Side-chain edits in a minibinder against an Actinomycetes thioredoxin domain-containing protein

The target, a thioredoxin domain-containing protein from Actinomycetes, or possibly one domain of it: MARRVHQPLEDQEFDFILAMAPGPVLAYFCGSWPKALEACRAMDAVVAELAEEYGTRFTAVRTDMTRCPGPTRRYAVTGAPTAVLLMDGEAVASQEGPMTREEFREFLDARL

The starting minibinder, 67 residues long: SEEKMERLMAEFQQMISFGREYRDGESLYVVSIEHNGKIFSAPFKKSMTKAERRAGFRQLVERIIAN

Computed backbone of the complex, before any changes:
Amino acid sequence: MARRVHQPLEDQEFDFILAMAPGPVLAYFCGSWPKALEACRAMDAVVAELAEEYGTRFTAVRTDMTRCPGPTRRYAVTGAPTAVLLMDGEAVASQEGPMTREEFREFLDARL
Amino acid sequence: SEEKMERLMAEFQQMISFGREYRDGESLYVVSIEHNGKIFSAPFKKSMTKAERRAGFRQLVERIIAN
Repeated sequence: MARRVHQPLEDQEFDFILAMAPGPVLAYFCGSWPKALEACRAMDAVVAELAEEYGTRFTAVRTDMTRCPGPTRRYAVTGAPTAVLLMDGEAVASQEGPMTREEFREFLDARL
Repeated sequence: SEEKMERLMAEFQQMISFGREYRDGESLYVVSIEHNGKIFSAPFKKSMTKAERRAGFRQLVERIIAN
């Protein structure tokens, strides 16, 4: 399996991914402006590694807040980066701000 | 088996890519999966329900494992 982190380019792609997900979805929201991209870069690496490690235990989705305004509003995301853990389309946990690998693991393990 | 199909769908959904197709005045999402050097695709209407999308995706996966 080659792809581990989805990057939907619009609301309907996000919603398709959510509809196909067999279980939990980690949606982490990023902005497209320079500071948001910079803040998300280290988190991209952490999420890619955790998605590989956890396999099918969650579906990983990198969501651009400006390209996907629907999910951004739906889950009340106001800053980047923000991680939102979804179960059946509902947010069960969220954390604004960058997380280290261990913080992210704890965030996931508390609910998975 | 249904349990095996659910597991396969969970694995294949991680490999999807999206394209767009305009057909008969309607915008469609084309979902594609590359498997064993072949590309399998299925169109999805923006108006489909969650259940219809899952059924269409199951059919796509069935085509992949049959080939």

The site centres on a target helix that presents polar Q12 and E13, then hydrophobic F16, I17, A19 and M20. Around it lie the target's loop residues R3, R4, H6, E10, A21 and P22, and T59 on a strand. Every structure and binding outcome here comes from computation rather than experiment.

Each variant is built on the best design so far, called the reference, and compared with it. The starting design, our first reference, cannot be placed on the target with confidence.

1. F18G is predicted to hurt binding. It removes an aromatic side chain from the binder's first strand, and neither version docks reliably enough for us to compare contacts. Glycine offers little packing surface and tends to destabilise strands, either of which could explain the loss. The reference keeps F18.

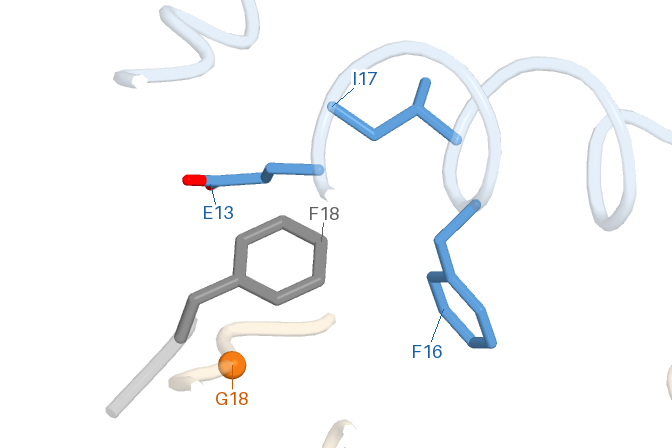
Binder edit F18G, with the old side chain in gray, the new residue in orange, and target E13, F16 and I17 in blue. In every panel, a dashed line is a polar contact in that particular model; the text follows the consensus of the predictions, so the two can differ.

2. With E11S in place, predicted binding stays about level. An acid on the binder's first helix gives way to a small hydroxyl side chain, and the pose remains uncertain. Nothing suggests that this charge matters here, and the edit is not kept.

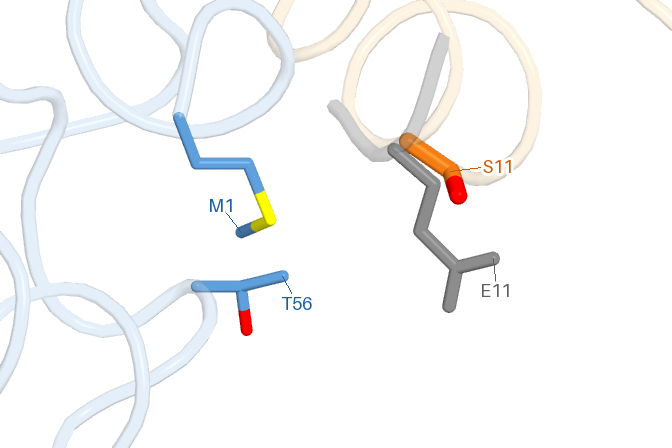
Binder edit E11S, shown with target M1 and T56.

3. R53Y yields a binder expected to hold the target about as firmly as the reference does. This variant does settle into a pose, with the tyrosine on the binder's second helix lying against target F16 and M20. A ring is a reasonable partner for those residues, so the contacts do not explain why it brings no gain. R53 stays.

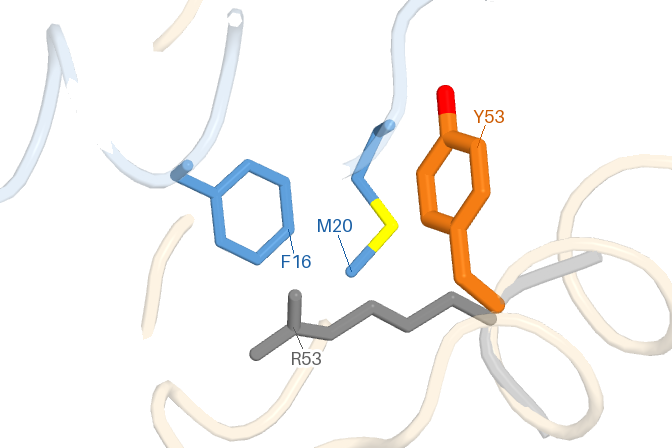
Binder edit R53Y beside target F16 and M20, with the old binder superimposed on the new pose.

4. For F57L, the computed verdict is neutral. Leucine keeps this position on the binder's second helix hydrophobic while giving up the ring. With no dependable placement before or after, we can say only that it seems tolerated. The reference is unchanged.

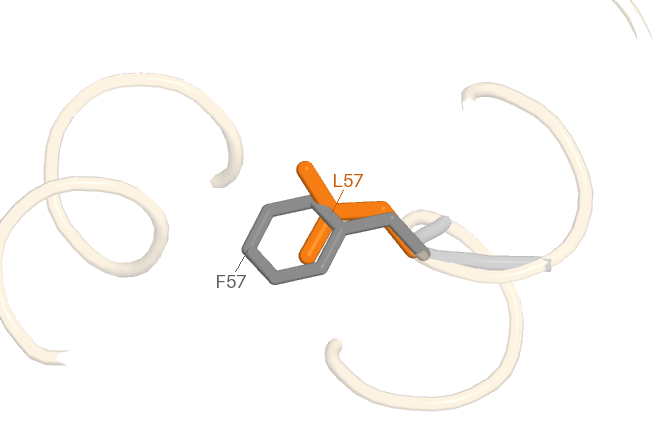
Binder edit F57L, with the old binder overlaid on the new pose and no target residue near enough to draw.

5. A10F+I16Q hurts modelled binding. The pair adds bulk to the binder's first helix and makes a hydrophobic residue in the following loop polar. The docking is still unresolved, so crowding at one position cannot be told apart from lost packing at the other. Both edits are dropped.

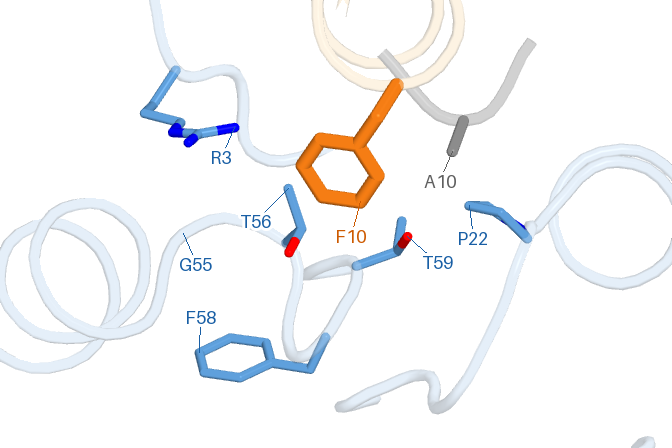
Binder edit A10F, shown with target R3, P22, T56 and T59.

6. With E11G+Q14Y, computed binding hardly moves. Both edits fall in the binder's first helix, where glycine would add flexibility and tyrosine a large ring. There is no trustworthy pose to show whether each is harmless or their effects cancel, and neither is carried forward.

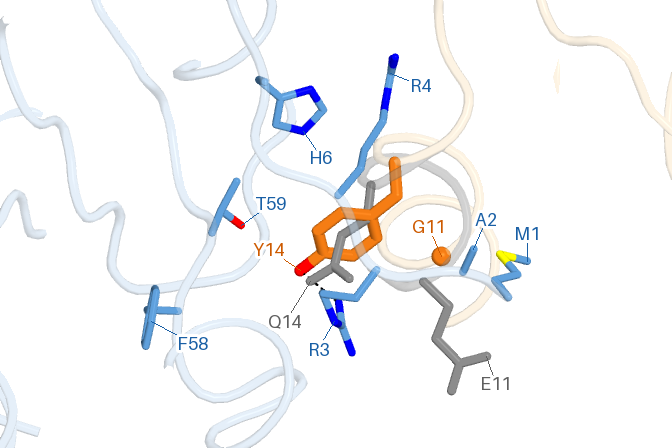
Binder edits E11G+Q14Y, with target residues including R3, R4, H6 and T59.

7. F57I gives a binder predicted to grip less firmly than the reference. Neither has a reliable interface to inspect, but leucine, with the same atoms, is tolerated at this binder position. Isoleucine branches at the beta carbon, which may suit the second helix or its packing less well. F57 remains.

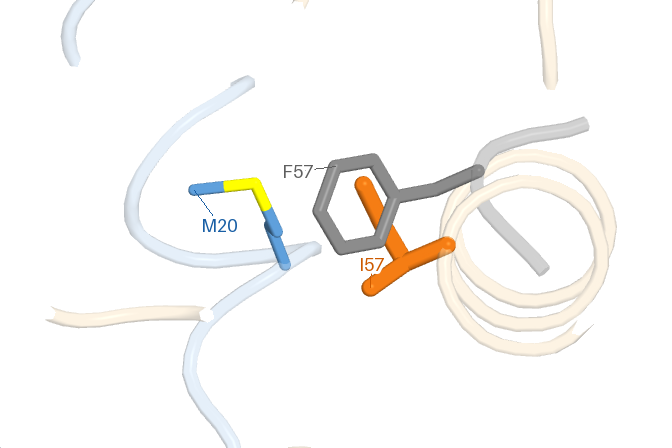
Binder edit F57I, shown with target M20.

8. F18W comes out as a predicted loss. The binder's placement is uncertain with either ring, so contacts offer no explanation. Since glycine also does worse here, this strand position may need a side chain of some substance yet have trouble accommodating an indole. The starting design is still the reference.

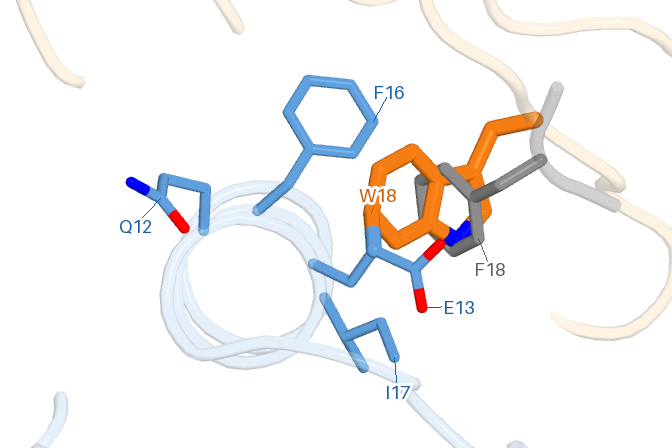
Binder edit F18W, shown with target Q12, E13, F16 and I17.

9. Q13F+R53L helps predicted binding greatly. The binder now has a defined pose. Its F13, on the first helix, nestles among target I17, M20, A21, P22 and T59 and makes a backbone hydrogen bond with target H6, while its L53, on the second helix, rests against target F16 and M20. Replacing a polar and a charged side chain with hydrophobic ones plausibly lets both helices cover the nonpolar patch around target M20. The edits arrive together and share the credit, and this variant becomes the reference.

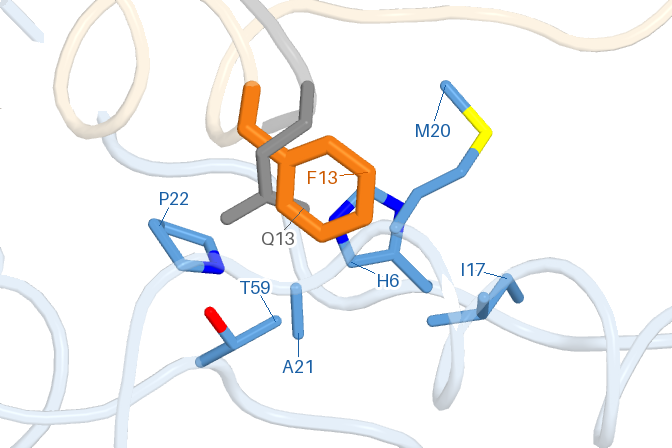
Binder edit Q13F among target H6, I17, M20, A21, P22 and T59.

10. With F18K+R20K in the binder's first strand, modelled binding holds roughly steady. Binder K18 lies along target E13, F16 and I17 as the phenylalanine does, presumably using its methylene chain, and adds a salt bridge to E13. Binder K20 retains the arginine's salt bridge to target E10, but not its bridge to E13 or its packing against L9 and E10. Elsewhere, binder V31 meets target F16, while the hydrogen bonds from binder F13 to target H6 and binder Q14 to target T59 disappear. Gains and losses seem to balance, and the pair is not adopted.

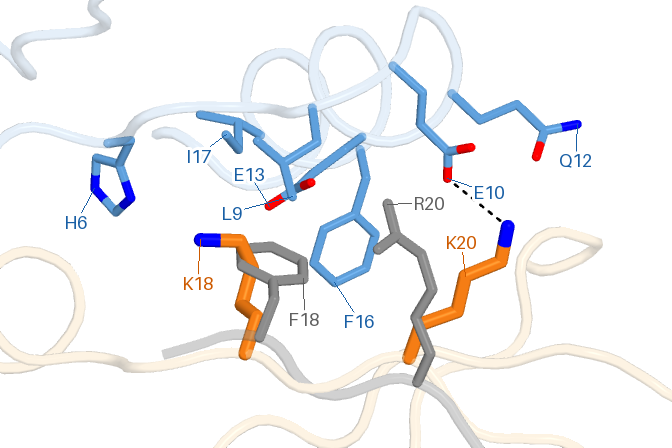
Binder edits F18K+R20K, shown with target L9, E10, E13, F16 and I17.

11. F44Y+K46L yields a binder with a weaker predicted hold. On the binder's third strand, tyrosine contacts target F16 just as phenylalanine does. The visible change is at binder loop position 46, where lysine pairs with target E10 and leans on Q12, whereas leucine only grazes Q12. The missing salt bridge is a plausible cause, though the added hydroxyl is not tested separately. Neither edit is kept.

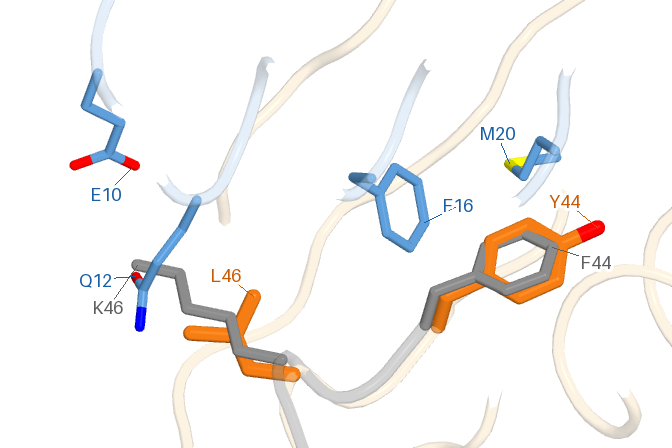
Binder edits F44Y+K46L, shown with target E10, Q12, F16 and M20.

12. For R54W+F57V, the computed verdict is a loss. In the reference's second helix, R54 only brushes target A19 and A21, while F57 sits against target M20. After the edits, the binder no longer docks convincingly. Valine is beta-branched, like the isoleucine that fares poorly at binder position 57, but the bulky tryptophan could also be responsible. The reference stands.

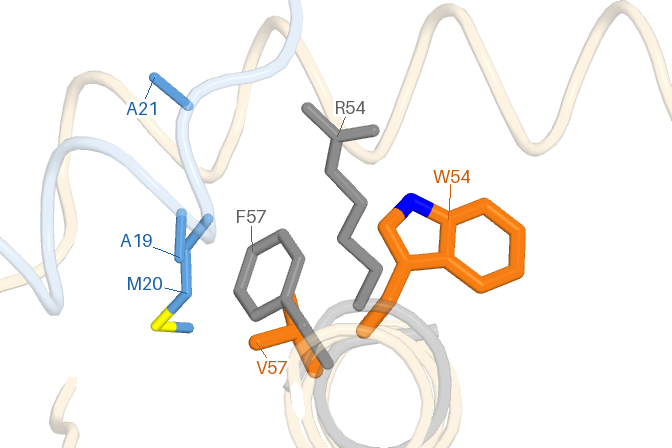
Binder edits R54W+F57V, shown with target A19, M20 and A21.

13. F13Y is predicted to weaken binding. The binder's ring still contacts target M20, A21, P22 and T59, but it trades packing against target I17 for a hydrogen bond to that residue's backbone, and its backbone bond with target H6 is gone. A new contact between binder V31 and target F16 does not compensate. Accommodating a hydroxyl probably shifts the ring within this mostly nonpolar pocket, so an added hydrogen bond need not be a net gain. F13 stays.

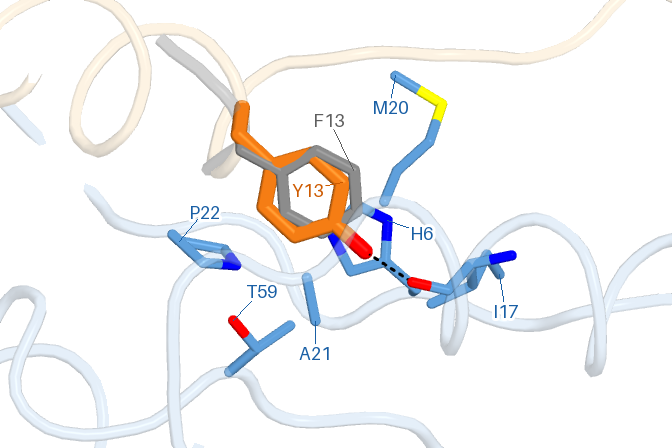
Binder edit F13Y among target H6, I17, M20, A21, P22 and T59.

14. With I16R+F57N in place, predicted binding falls sharply. In the reference, binder I16 reaches from its loop to target H6 and binder F57 covers target M20, whereas the variant has no credible pose. Each edit puts a strongly polar group where a hydrophobic one packs, and burying such groups is costly. That is a likely explanation, although we cannot divide the loss between them. Both are discarded.

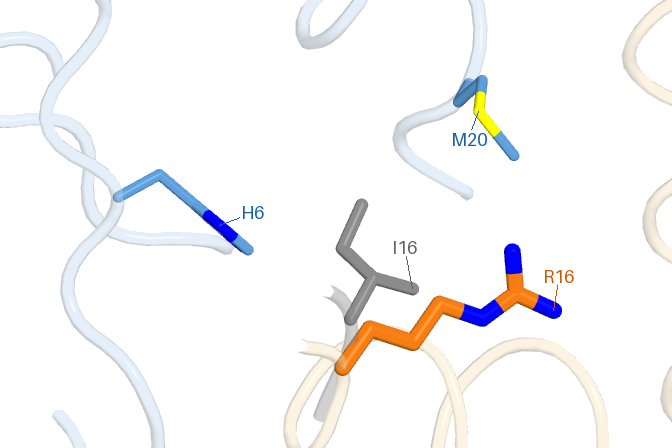
Binder edit I16R, shown with target H6 and M20.

15. L53W gives a binder expected to grip less firmly than the reference. Leucine touches target F16 and M20, while tryptophan touches F16 and A19. Binder V31 gains contact with target F16, but binder F13 loses its backbone hydrogen bond with target H6. The large indole may nudge the binder into a poorer seating, with effects reaching the other helix. L53 is retained.

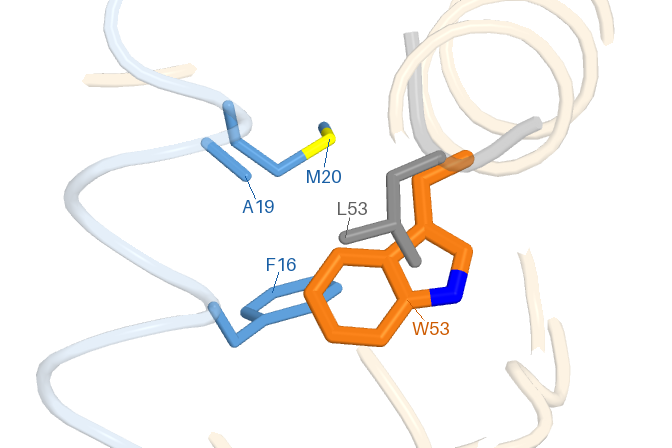
Binder edit L53W beside target F16, A19 and M20.

16. Q14N registers as a large predicted gain. On the binder's first helix, glutamine lies against target R3 and hydrogen-bonds to target T59. Asparagine, a methylene shorter, bonds to the backbone of target R4 instead. The wider interface adjusts too: binder I16 and V31 now meet target F16, and binder R54 meets target M20. In exchange, binder A10 leaves target T56, and the hydrogen bonds from binder F13 to target H6 and binder Y29 to target E10 are lost. The shorter amide seems to let the binder settle more closely over the target's hydrophobic helix face. This variant is the new reference.

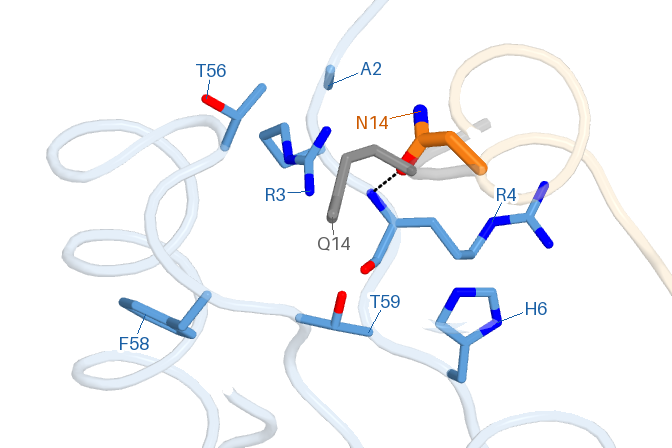
Binder edit Q14N, with target residues including R3, R4, H6 and T59.

17. Y29L helps modelled binding. On the binder's second strand, leucine preserves the tyrosine's contacts with target Q12 and F16 and adds target E13. Backbone hydrogen bonds appear between binder N14 and target R4 and between binder F44 and target Q12, and binder R20 also bonds to that glutamine, although binder L53 eases away from target F16. The tyrosine's bond to target E10 is already absent in the reference, so a smaller side chain may give up little while letting the sheet approach the target helix. The edit is carried forward.

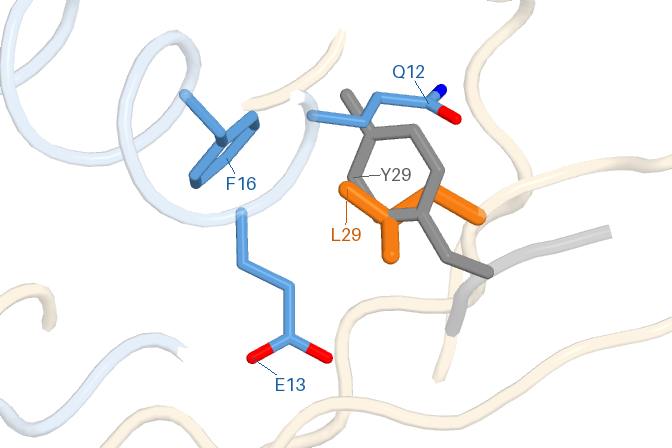
Binder edit Y29L beside target Q12, E13 and F16.

18. With F18R+L53F, computed binding drops steeply. Binder R18 forms a salt bridge with target E13, contacts target L9 and bonds to the backbone of target Q7, but it abandons target F16 and I17 and brings its positive charge close to target R4. Binder F53 presses on target F16 and A19, which the leucine only skims. Meanwhile, binder F13 moves off target A21, P22 and T59 and onto F16, and binder K45 gains a backbone hydrogen bond with target Q12. Charge repulsion and the displacement of binder F13 probably outweigh the new contacts, though neither edit can be blamed alone. The pair is rejected.

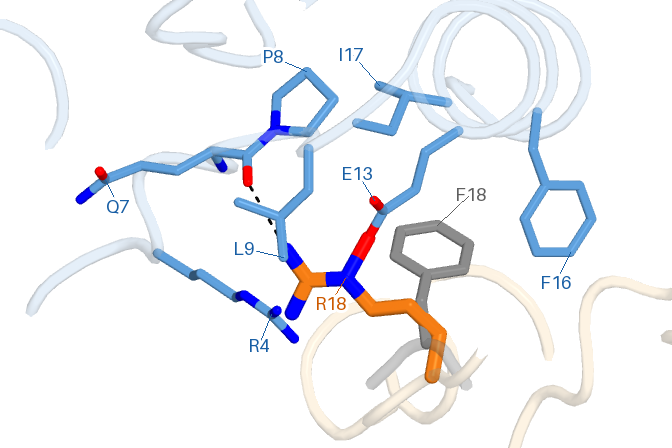
Binder edit F18R, shown with target R4, Q7, L9, E13, F16 and I17.

The best design overall is variant 17, carrying Q13F+Q14N+Y29L+R53L. Its predicted binding is far better than that of the start, and its interface is modelled with confidence.

Its sequence: SEEKMERLMAEFFNMISFGREYRDGESLLVVSIEHNGKIFSAPFKKSMTKAELRAGFRQLVERIIAN

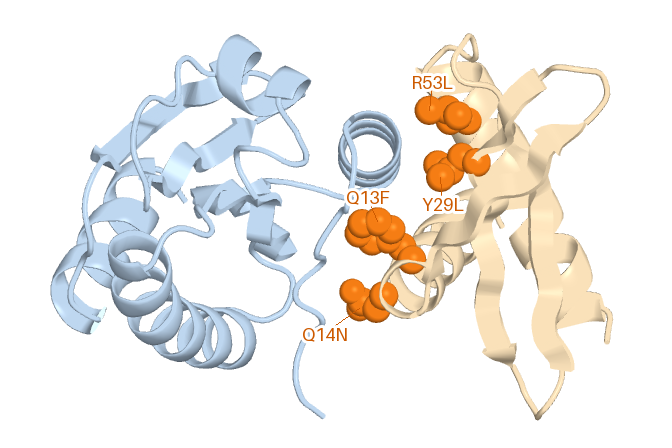
The whole final complex, with the target in pale blue, the binder in pale orange, and side chains that differ from the start as orange spheres.

For this target, the predictions favor hydrophobic cover over its F16, I17 and M20. Phenylalanine at binder position 13 occupies the pocket formed by target H6, I17, M20, A21, P22 and T59, and does better there than tyrosine. Binder I16, F18, L29, V31, F44 and F57 surround target F16, with leucine preferred to tyrosine at 29, and binder F57 and R54 also cover target M20. Leucine is preferred to tryptophan at binder position 53, although its final contacts are light and its benefit over arginine is seen only together with Q13F.

At the rim, the predictions favor polar groups with the appropriate reach. These are a short asparagine at binder position 14 for the backbone of target R4, and a basic side chain at binder position 20 for target E10. Binder K46, beside target Q12, also looks worth keeping, though its replacement is tested only in a pair.

The single edits they disfavor include glycine or tryptophan at binder position 18 and isoleucine at 57. Paired edits suggest, less conclusively, avoiding polar replacements at binder positions 16 and 57, and arginine at 18, where it approaches target R4, even though lysine there is tolerated alongside R20K. Extra hydrogen bonds and salt bridges bring no predicted benefit in the variants where the ring at binder position 13 loses packing in its pocket.